Biochemist: The target is a helix-turn-helix transcriptional regulator from Vibrionaceae, possibly just one domain of it, and the binder is an antibody Fv.

Target sequence: MMNTVGKKIEKLRNNAKLTKEALAKKIRVSPGAISKWELEISKPKAESAQKLAEYFKVTLSSLMTDGSNLKTQPQMVSIPYFKYISAAAGSG

Starting binder: VH: QVQLVQSGAEVKKPGASVKVSCKAFGYTFTSYIIHWVRQAPGQGLEWVGWIFPKKGITKYAQKFQGRVTMTRDTSISTAYMELSRLRSDDTAVYYCAREMDSGDIGWDDVWGQGTMVTVSS VL: DIQMTQSPSSVSASVGDRVTIACRASQDLWNNLNWYQQRPGKAPQLLIYAADSLQSGVPSRFSGSGSGTDFTLTINSLQPEDFATYYCQQEYYDPVTFGGGTKLEIK

The predicted pose of the binder on its target:
Amino acid sequence: MMNTVGKKIEKLRNNAKLTKEALAKKIRVSPGAISKWELEISKPKAESAQKLAEYFKVTLSSLMTDGSNLKTQPQMVSIPYFKYISAAAGSG
Amino acid sequence: QVQLVQSGAEVKKPGASVKVSCKAFGYTFTSYIIHWVRQAPGQGLEWVGWIFPKKGITKYAQKFQGRVTMTRDTSISTAYMELSRLRSDDTAVYYCAREMDSGDIGWDDVWGQGTMVTVSS
Amino acid sequence: DIQMTQSPSSVSASVGDRVTIACRASQDLWNNLNWYQQRPGKAPQLLIYAADSLQSGVPSRFSGSGSGTDFTLTINSLQPEDFATYYCQQEYYDPVTFGGGTKLEIK
């Protein structure tokens, strides 16, 4: 079964223990839009997709590409260079 | 050219049913929600419900729940609205309209010409 | 249900006038408000979507503004063909609701 945009949104929302109404309020979209996205009737517009990606800390492309797995946004932290090299073997 | 063409006017008696058709041209019928909206003579617009043709998913206004059925035939790109147990205050022009997909806001950019349904004894 | 209150219910104006029509929603719609024009005996036609976005083919004398609960349709330099009834509409919350309409009469 393909990992659609709608299924990813539903998984993210359920993992955060949010109702559709609660998520809608937090990212300022309609609960009706969330329902249509999760039913695979429509996909989020660019602005709403960005709000979802930012709220859930996932990359926009991984959220919006059907069949792709969710990927976390990179964190903006100061990491020593040699520590980054040793982490590259096990992190993205 | 994107177009919605509806069936012709109907005259019905109270207690009967009516089935209005809405045939889509010039776009992928299954990809867009179709709304049904009615307008009683001299009155404003009233939403009846919508159907998503690809999956057959429907949503009805509470006022019509139990009396309205929306269906489609994807092989002929046609949506239907059937209203049962008609009464005189169901007399109205019934419109179908295509919802343009924005992701988080909908607007109805193409409307059918309307179908007059008259319910009289 | 979201109540959509239009004002005025009717207005008379002359060709060339600037006309404003108000729509108030009972809850915050953000920018999710659409405007339709309905000429007598015809189906509604989309004018403005998302509060201020002009539909293709609509003359630039039409504009929309507002957010939240208060929205305005403005017609600059009114033309004779603008005689119609105007409806605001929202699809942000279930169920879809329309304003009561504003009939524009040209003197």

Where is the site?

Structural biologist: It spans helices carrying target P31, K36, W37, L39 and S48, and loops including R28 to S30 and E40 to K45. Numbering is sequential along each chain, not by an antibody scheme. The structures are computed, so every binding effect is a prediction rather than a measurement.

Biochemist: What's the binding verdict on heavy-chain F52I?

Structural biologist: F52, in CDR-H2, rests against target I41. The prediction is unfavorable: weaker binding. The variant has no reliable pose, but isoleucine probably cannot cover I41 as the broad ring does. The starting design remains the parent sequence.

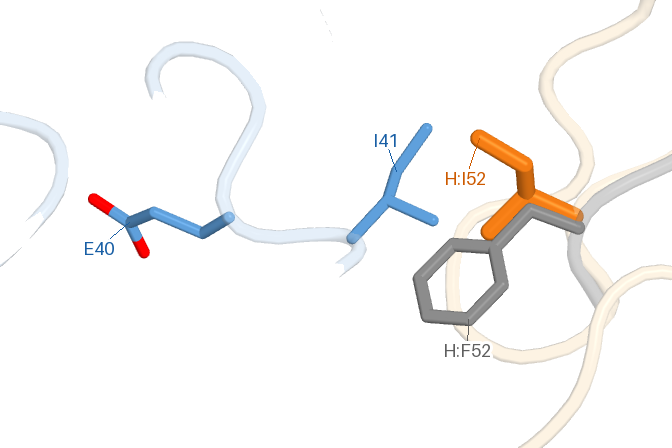
Heavy-chain F52I laid onto the parent's pose near target E40 and I41, with the old side chain gray, the new one orange and target residues blue. Dashes in these pictures mark polar contacts in a single prediction; a bond that most other predictions lack is treated as absent in the text.

Biochemist: How does heavy-chain K55Y affect the bound state?

Structural biologist: K55, also in CDR-H2, forms a salt bridge with target E40. The bound state is predicted to be destabilised, so lysine stays. The new contacts are uncertain, though a neutral tyrosine could not replace that charge pairing.

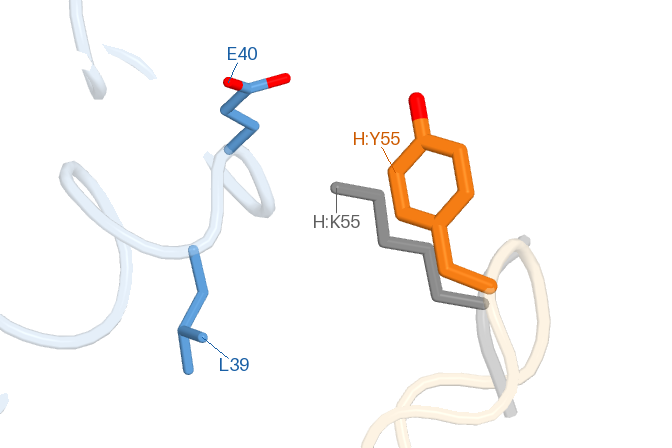
Heavy-chain K55Y with target L39 and E40.

Biochemist: Should I prioritize light-chain W30L when choosing which binders to make?

Structural biologist: W30, in CDR-L1, lies against target R28. Yes, predicted binding rises, and W30L enters the parent sequence. Leucine only grazes R28, so the contacts don't explain the gain. Perhaps a smaller side chain is easier to accommodate here.

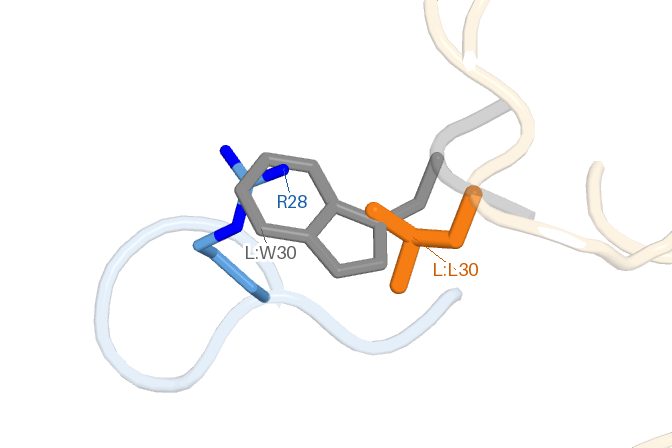
Light-chain W30L with target R28.

Biochemist: Does heavy-chain I33Q improve recognition of the target?

Structural biologist: I33, in CDR-H1, touches target K36 and I41. No, modelled recognition is essentially unaffected, and isoleucine stays. Glutamine keeps both contacts and hydrogen-bonds to K36, which also gains a salt bridge with heavy-chain D101. The cost of stripping water from these polar groups may cancel the benefit.

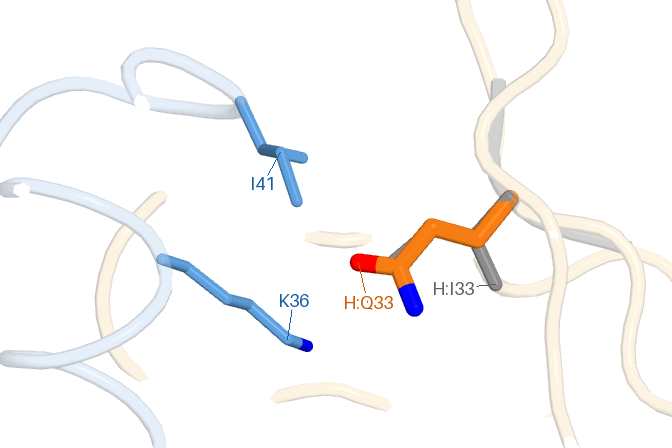
Heavy-chain I33Q with target K36 and I41.

Biochemist: And the verdict on heavy-chain I33S?

Structural biologist: This replaces the same isoleucine against target K36 and I41. Weaker binding is expected, so it is set aside. No dependable pose emerges, but serine is probably too short for the packing that isoleucine and glutamine both provide.

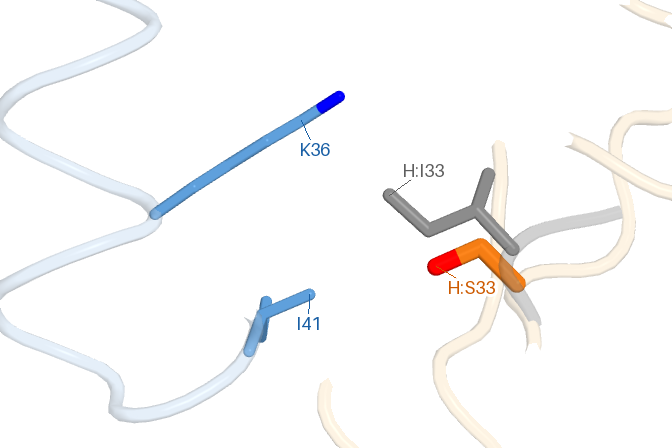
Heavy-chain I33S with target K36 and I41.

Biochemist: What does heavy-chain D104L do to the bound state?

Structural biologist: D104, in CDR-H3, sits against target K45 and hydrogen-bonds to its backbone and to S48. The modelled complex is greatly destabilised, so aspartate stays. The variant cannot be placed with confidence, but leucine's side chain cannot accept hydrogen bonds, which likely explains the loss.

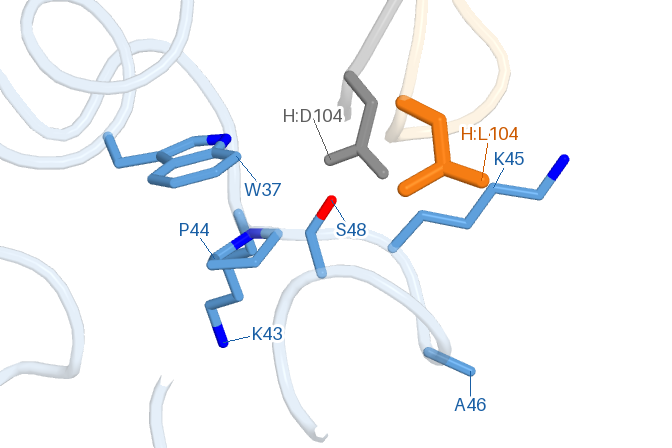
Heavy-chain D104L laid onto the parent's pose, with target W37, K43, P44, K45, A46 and S48.

Biochemist: Is heavy-chain G106Y one to prioritize?

Structural biologist: G106, in CDR-H3, has no consistent contact with the target. Yes, predicted binding rises sharply, and the mutation is carried forward. Tyrosine lies against target A33 and K36, probably filling space that glycine leaves empty. Elsewhere in the heavy chain, I57 gains contact with target I41, D104 with W37, and D101 forms a salt bridge with K45, although G103 loses its backbone hydrogen bond to W37.

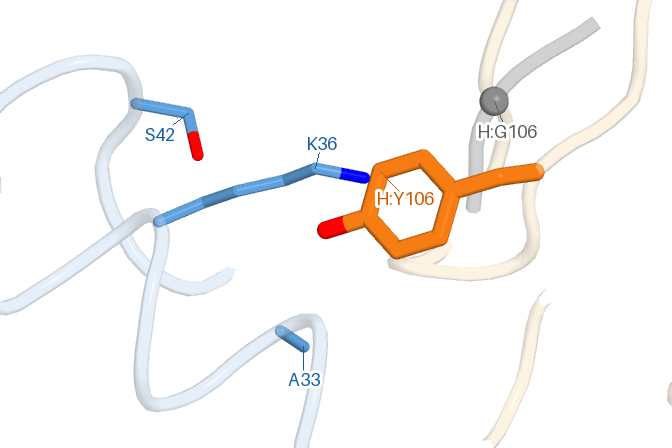
Heavy-chain G106Y with target A33, K36 and S42.

Biochemist: Does light-chain Y92N confer better recognition?

Structural biologist: Y92, in CDR-L3, covers target V29, S30 and P31. It hydrogen-bonds to the V29 backbone, while its own backbone bonds to S30 and the G32 backbone. No, recognition is predicted to worsen, so tyrosine stays. Asparagine keeps only the S30 packing and G32 bond, and the contacts just gained by heavy-chain I57, D101 and D104 disappear. That suggests a shift across the interface.

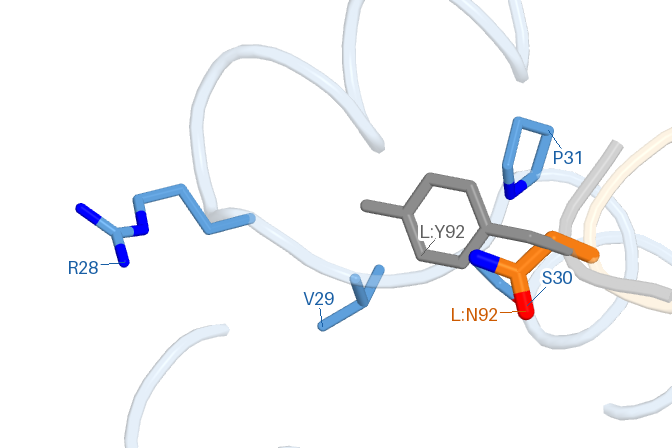
Light-chain Y92N with target R28, V29, S30 and P31.

Biochemist: What's the verdict on light-chain Y92K?

Structural biologist: It replaces the same tyrosine along target V29 to G32. Computed binding is much weaker, and the parent sequence stands. Lysine touches only S30, without the G32 bond. Heavy-chain D104 also loses target K45, and light-chain L30 loses R28. A positive charge near that arginine may unsettle the loop.

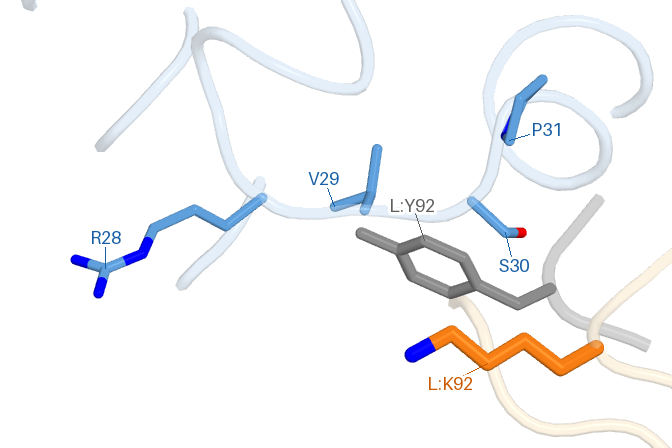
Light-chain Y92K with target R28, V29, S30 and P31.

Biochemist: How would you characterise the impact of heavy-chain W107Y?

Structural biologist: W107, in CDR-H3, makes no lasting target contact. The bound state is predicted to be stabilised, and W107Y joins the parent sequence. Tyrosine makes none either, so direct contacts offer no explanation. It may help support the loop's shape.

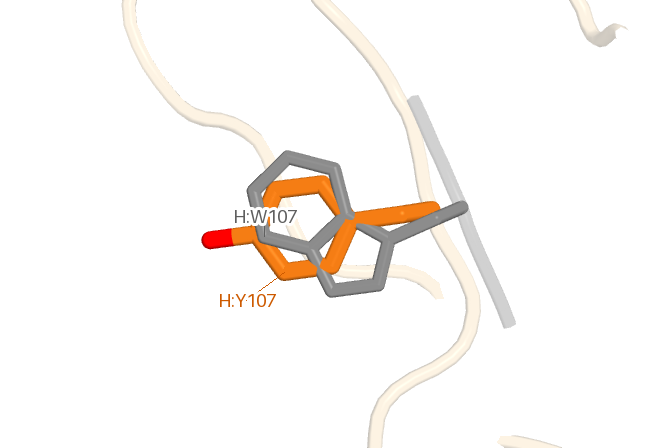
Heavy-chain W107Y, with no target residue close enough to draw.

Biochemist: Should I prioritize heavy-chain D104K?

Structural biologist: D104 now nestles against target W37 and K45, hydrogen-bonding to W37, S48 and the K45 backbone. No, deprioritize it; expected binding falls steeply, and aspartate stays. Lysine finds no stable partner, and light-chain Y92 loses its backbone bond to target S30. As with leucine, the likely problem is losing a hydrogen-bond acceptor, perhaps compounded by repulsion from K45.

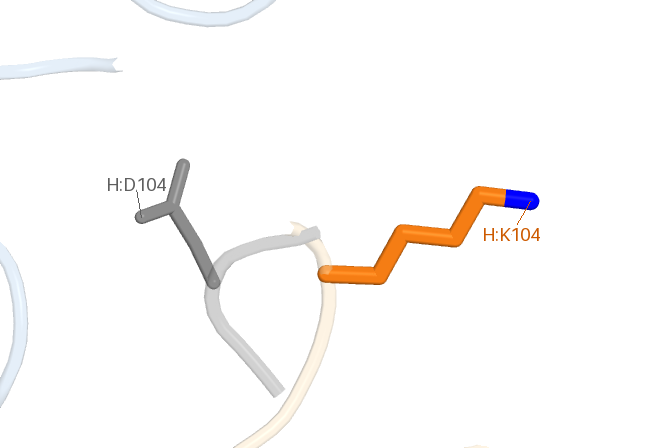
Heavy-chain D104K, with the parent laid onto the variant's pose and no target residue close enough to draw.

Biochemist: Does heavy-chain W50Y improve recognition?

Structural biologist: W50, in CDR-H2, presses on target I41. No, predicted recognition is about the same, so tryptophan stays. Tyrosine also reaches I41, though heavy-chain K55 loses a hydrogen bond to the target L39 backbone. Either aromatic ring seems adequate.

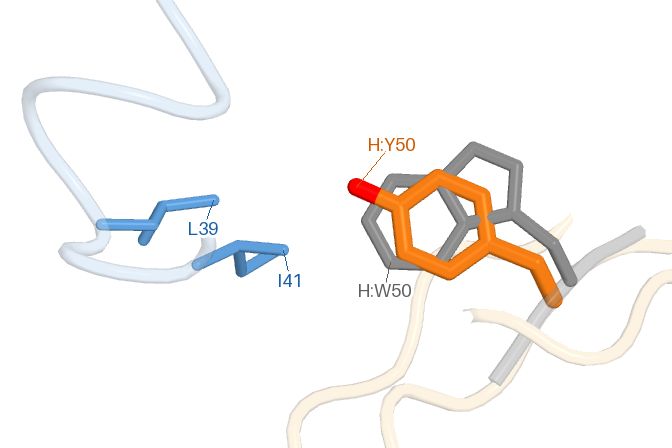
Heavy-chain W50Y with target L39 and I41.

Biochemist: What's the binding verdict on light-chain Y93N?

Structural biologist: Y93, in CDR-L3, leans on target P31. The prediction is favorable: stronger binding, so the parent sequence takes Y93N. Asparagine still touches P31. Light-chain L30 now reaches target V29, while light-chain Y92 gives up its V29 contacts and its backbone bond to S30. The loops may settle differently, but the contacts alone don't account for the gain.

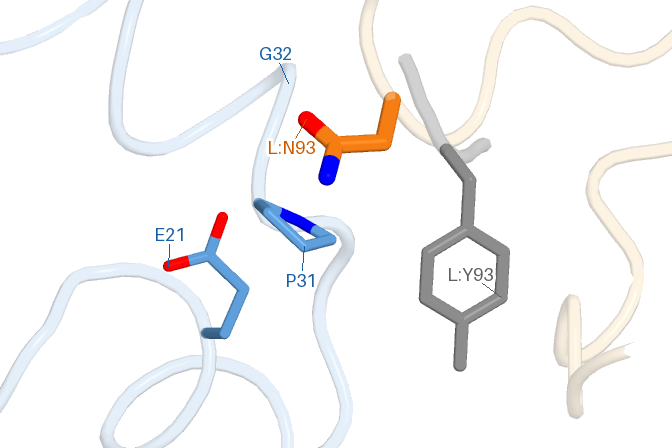
Light-chain Y93N with target E21, P31 and G32.

Biochemist: How does light-chain Y92A affect the bound state?

Structural biologist: In this parent, Y92 touches target S30 and P31 and shares a backbone hydrogen bond with G32. Modelled stability is essentially unaltered, and tyrosine stays. Alanine keeps only the G32 bond, so the ring appears dispensable here. Asparagine and lysine may suffer from their polarity, or from replacing a tyrosine that does more in the earlier parent.

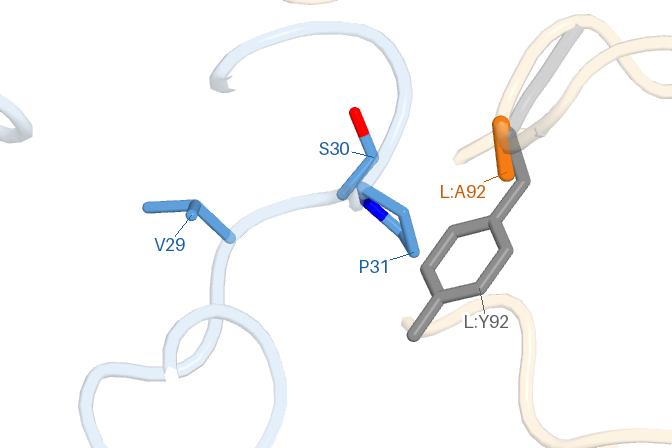
Light-chain Y92A with target V29, S30 and P31.

Biochemist: Does heavy-chain Y106M deserve priority?

Structural biologist: Y106 rests on target A33 and K36. Not particularly; predicted binding is about unchanged, so tyrosine stays. Methionine contacts target G32 and A33, while heavy-chain W50 picks up K36. Filling the space beside A33 probably matters more than having a ring.

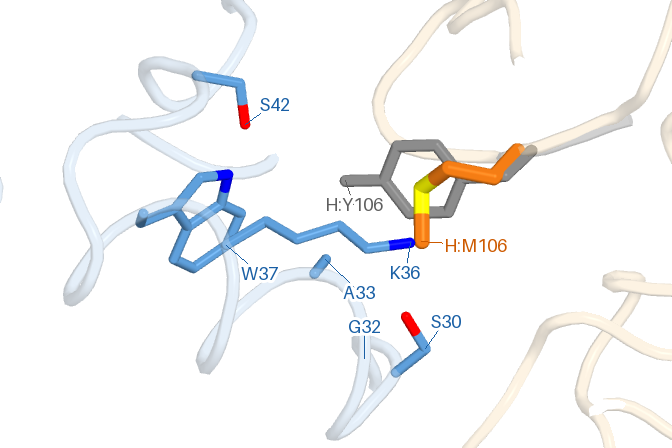
Heavy-chain Y106M with target S30, G32, A33, K36, W37 and S42.

Biochemist: Which design comes out best overall?

Structural biologist: The one combining heavy-chain G106Y/W107Y with light-chain W30L/Y93N. It is predicted to bind far better than the start, and its interface is modelled with confidence.

Its sequence: VH: QVQLVQSGAEVKKPGASVKVSCKAFGYTFTSYIIHWVRQAPGQGLEWVGWIFPKKGITKYAQKFQGRVTMTRDTSISTAYMELSRLRSDDTAVYYCAREMDSGDIYYDDVWGQGTMVTVSS VL: DIQMTQSPSSVSASVGDRVTIACRASQDLLNNLNWYQQRPGKAPQLLIYAADSLQSGVPSRFSGSGSGTDFTLTINSLQPEDFATYYCQQEYNDPVTFGGGTKLEIK

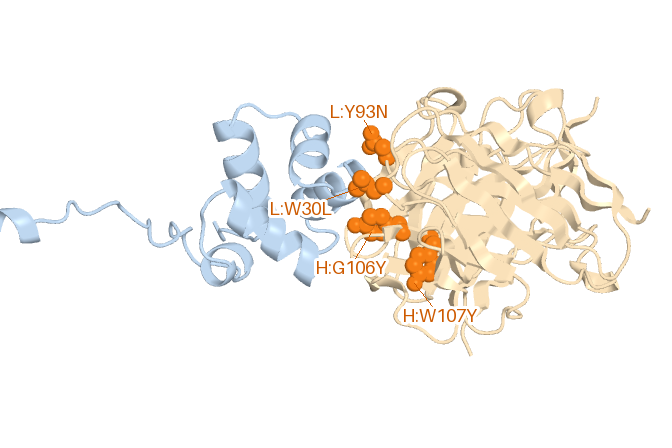
The whole final complex, with the target pale blue, the binder pale orange and side chains that differ from the start as orange spheres.

Biochemist: So what does this target want from a binder?

Structural biologist: In the heavy chain, the predictions most strongly favor aspartate at 104, hydrogen-bonding to target W37, S48 and the K45 backbone, and a large side chain such as tyrosine or methionine at 106, over A33. They favor surrounding target I41 with heavy-chain F52, an aromatic at 50, and isoleucine or glutamine at 33. Heavy-chain K55 pairs with target E40, while heavy-chain E99 and D101, neither varied, meet K36 and K45. Away from direct contact, tyrosine is preferred to tryptophan at heavy-chain 107.

In the light chain, they favor leucine at 30 and asparagine at 93 over the original aromatics, with tyrosine or alanine at 92 keeping the backbone bond to target G32. They argue against asparagine or lysine there, at least beside light-chain Y93, and against heavy-chain I33S, F52I, K55Y and, above all, D104L or D104K.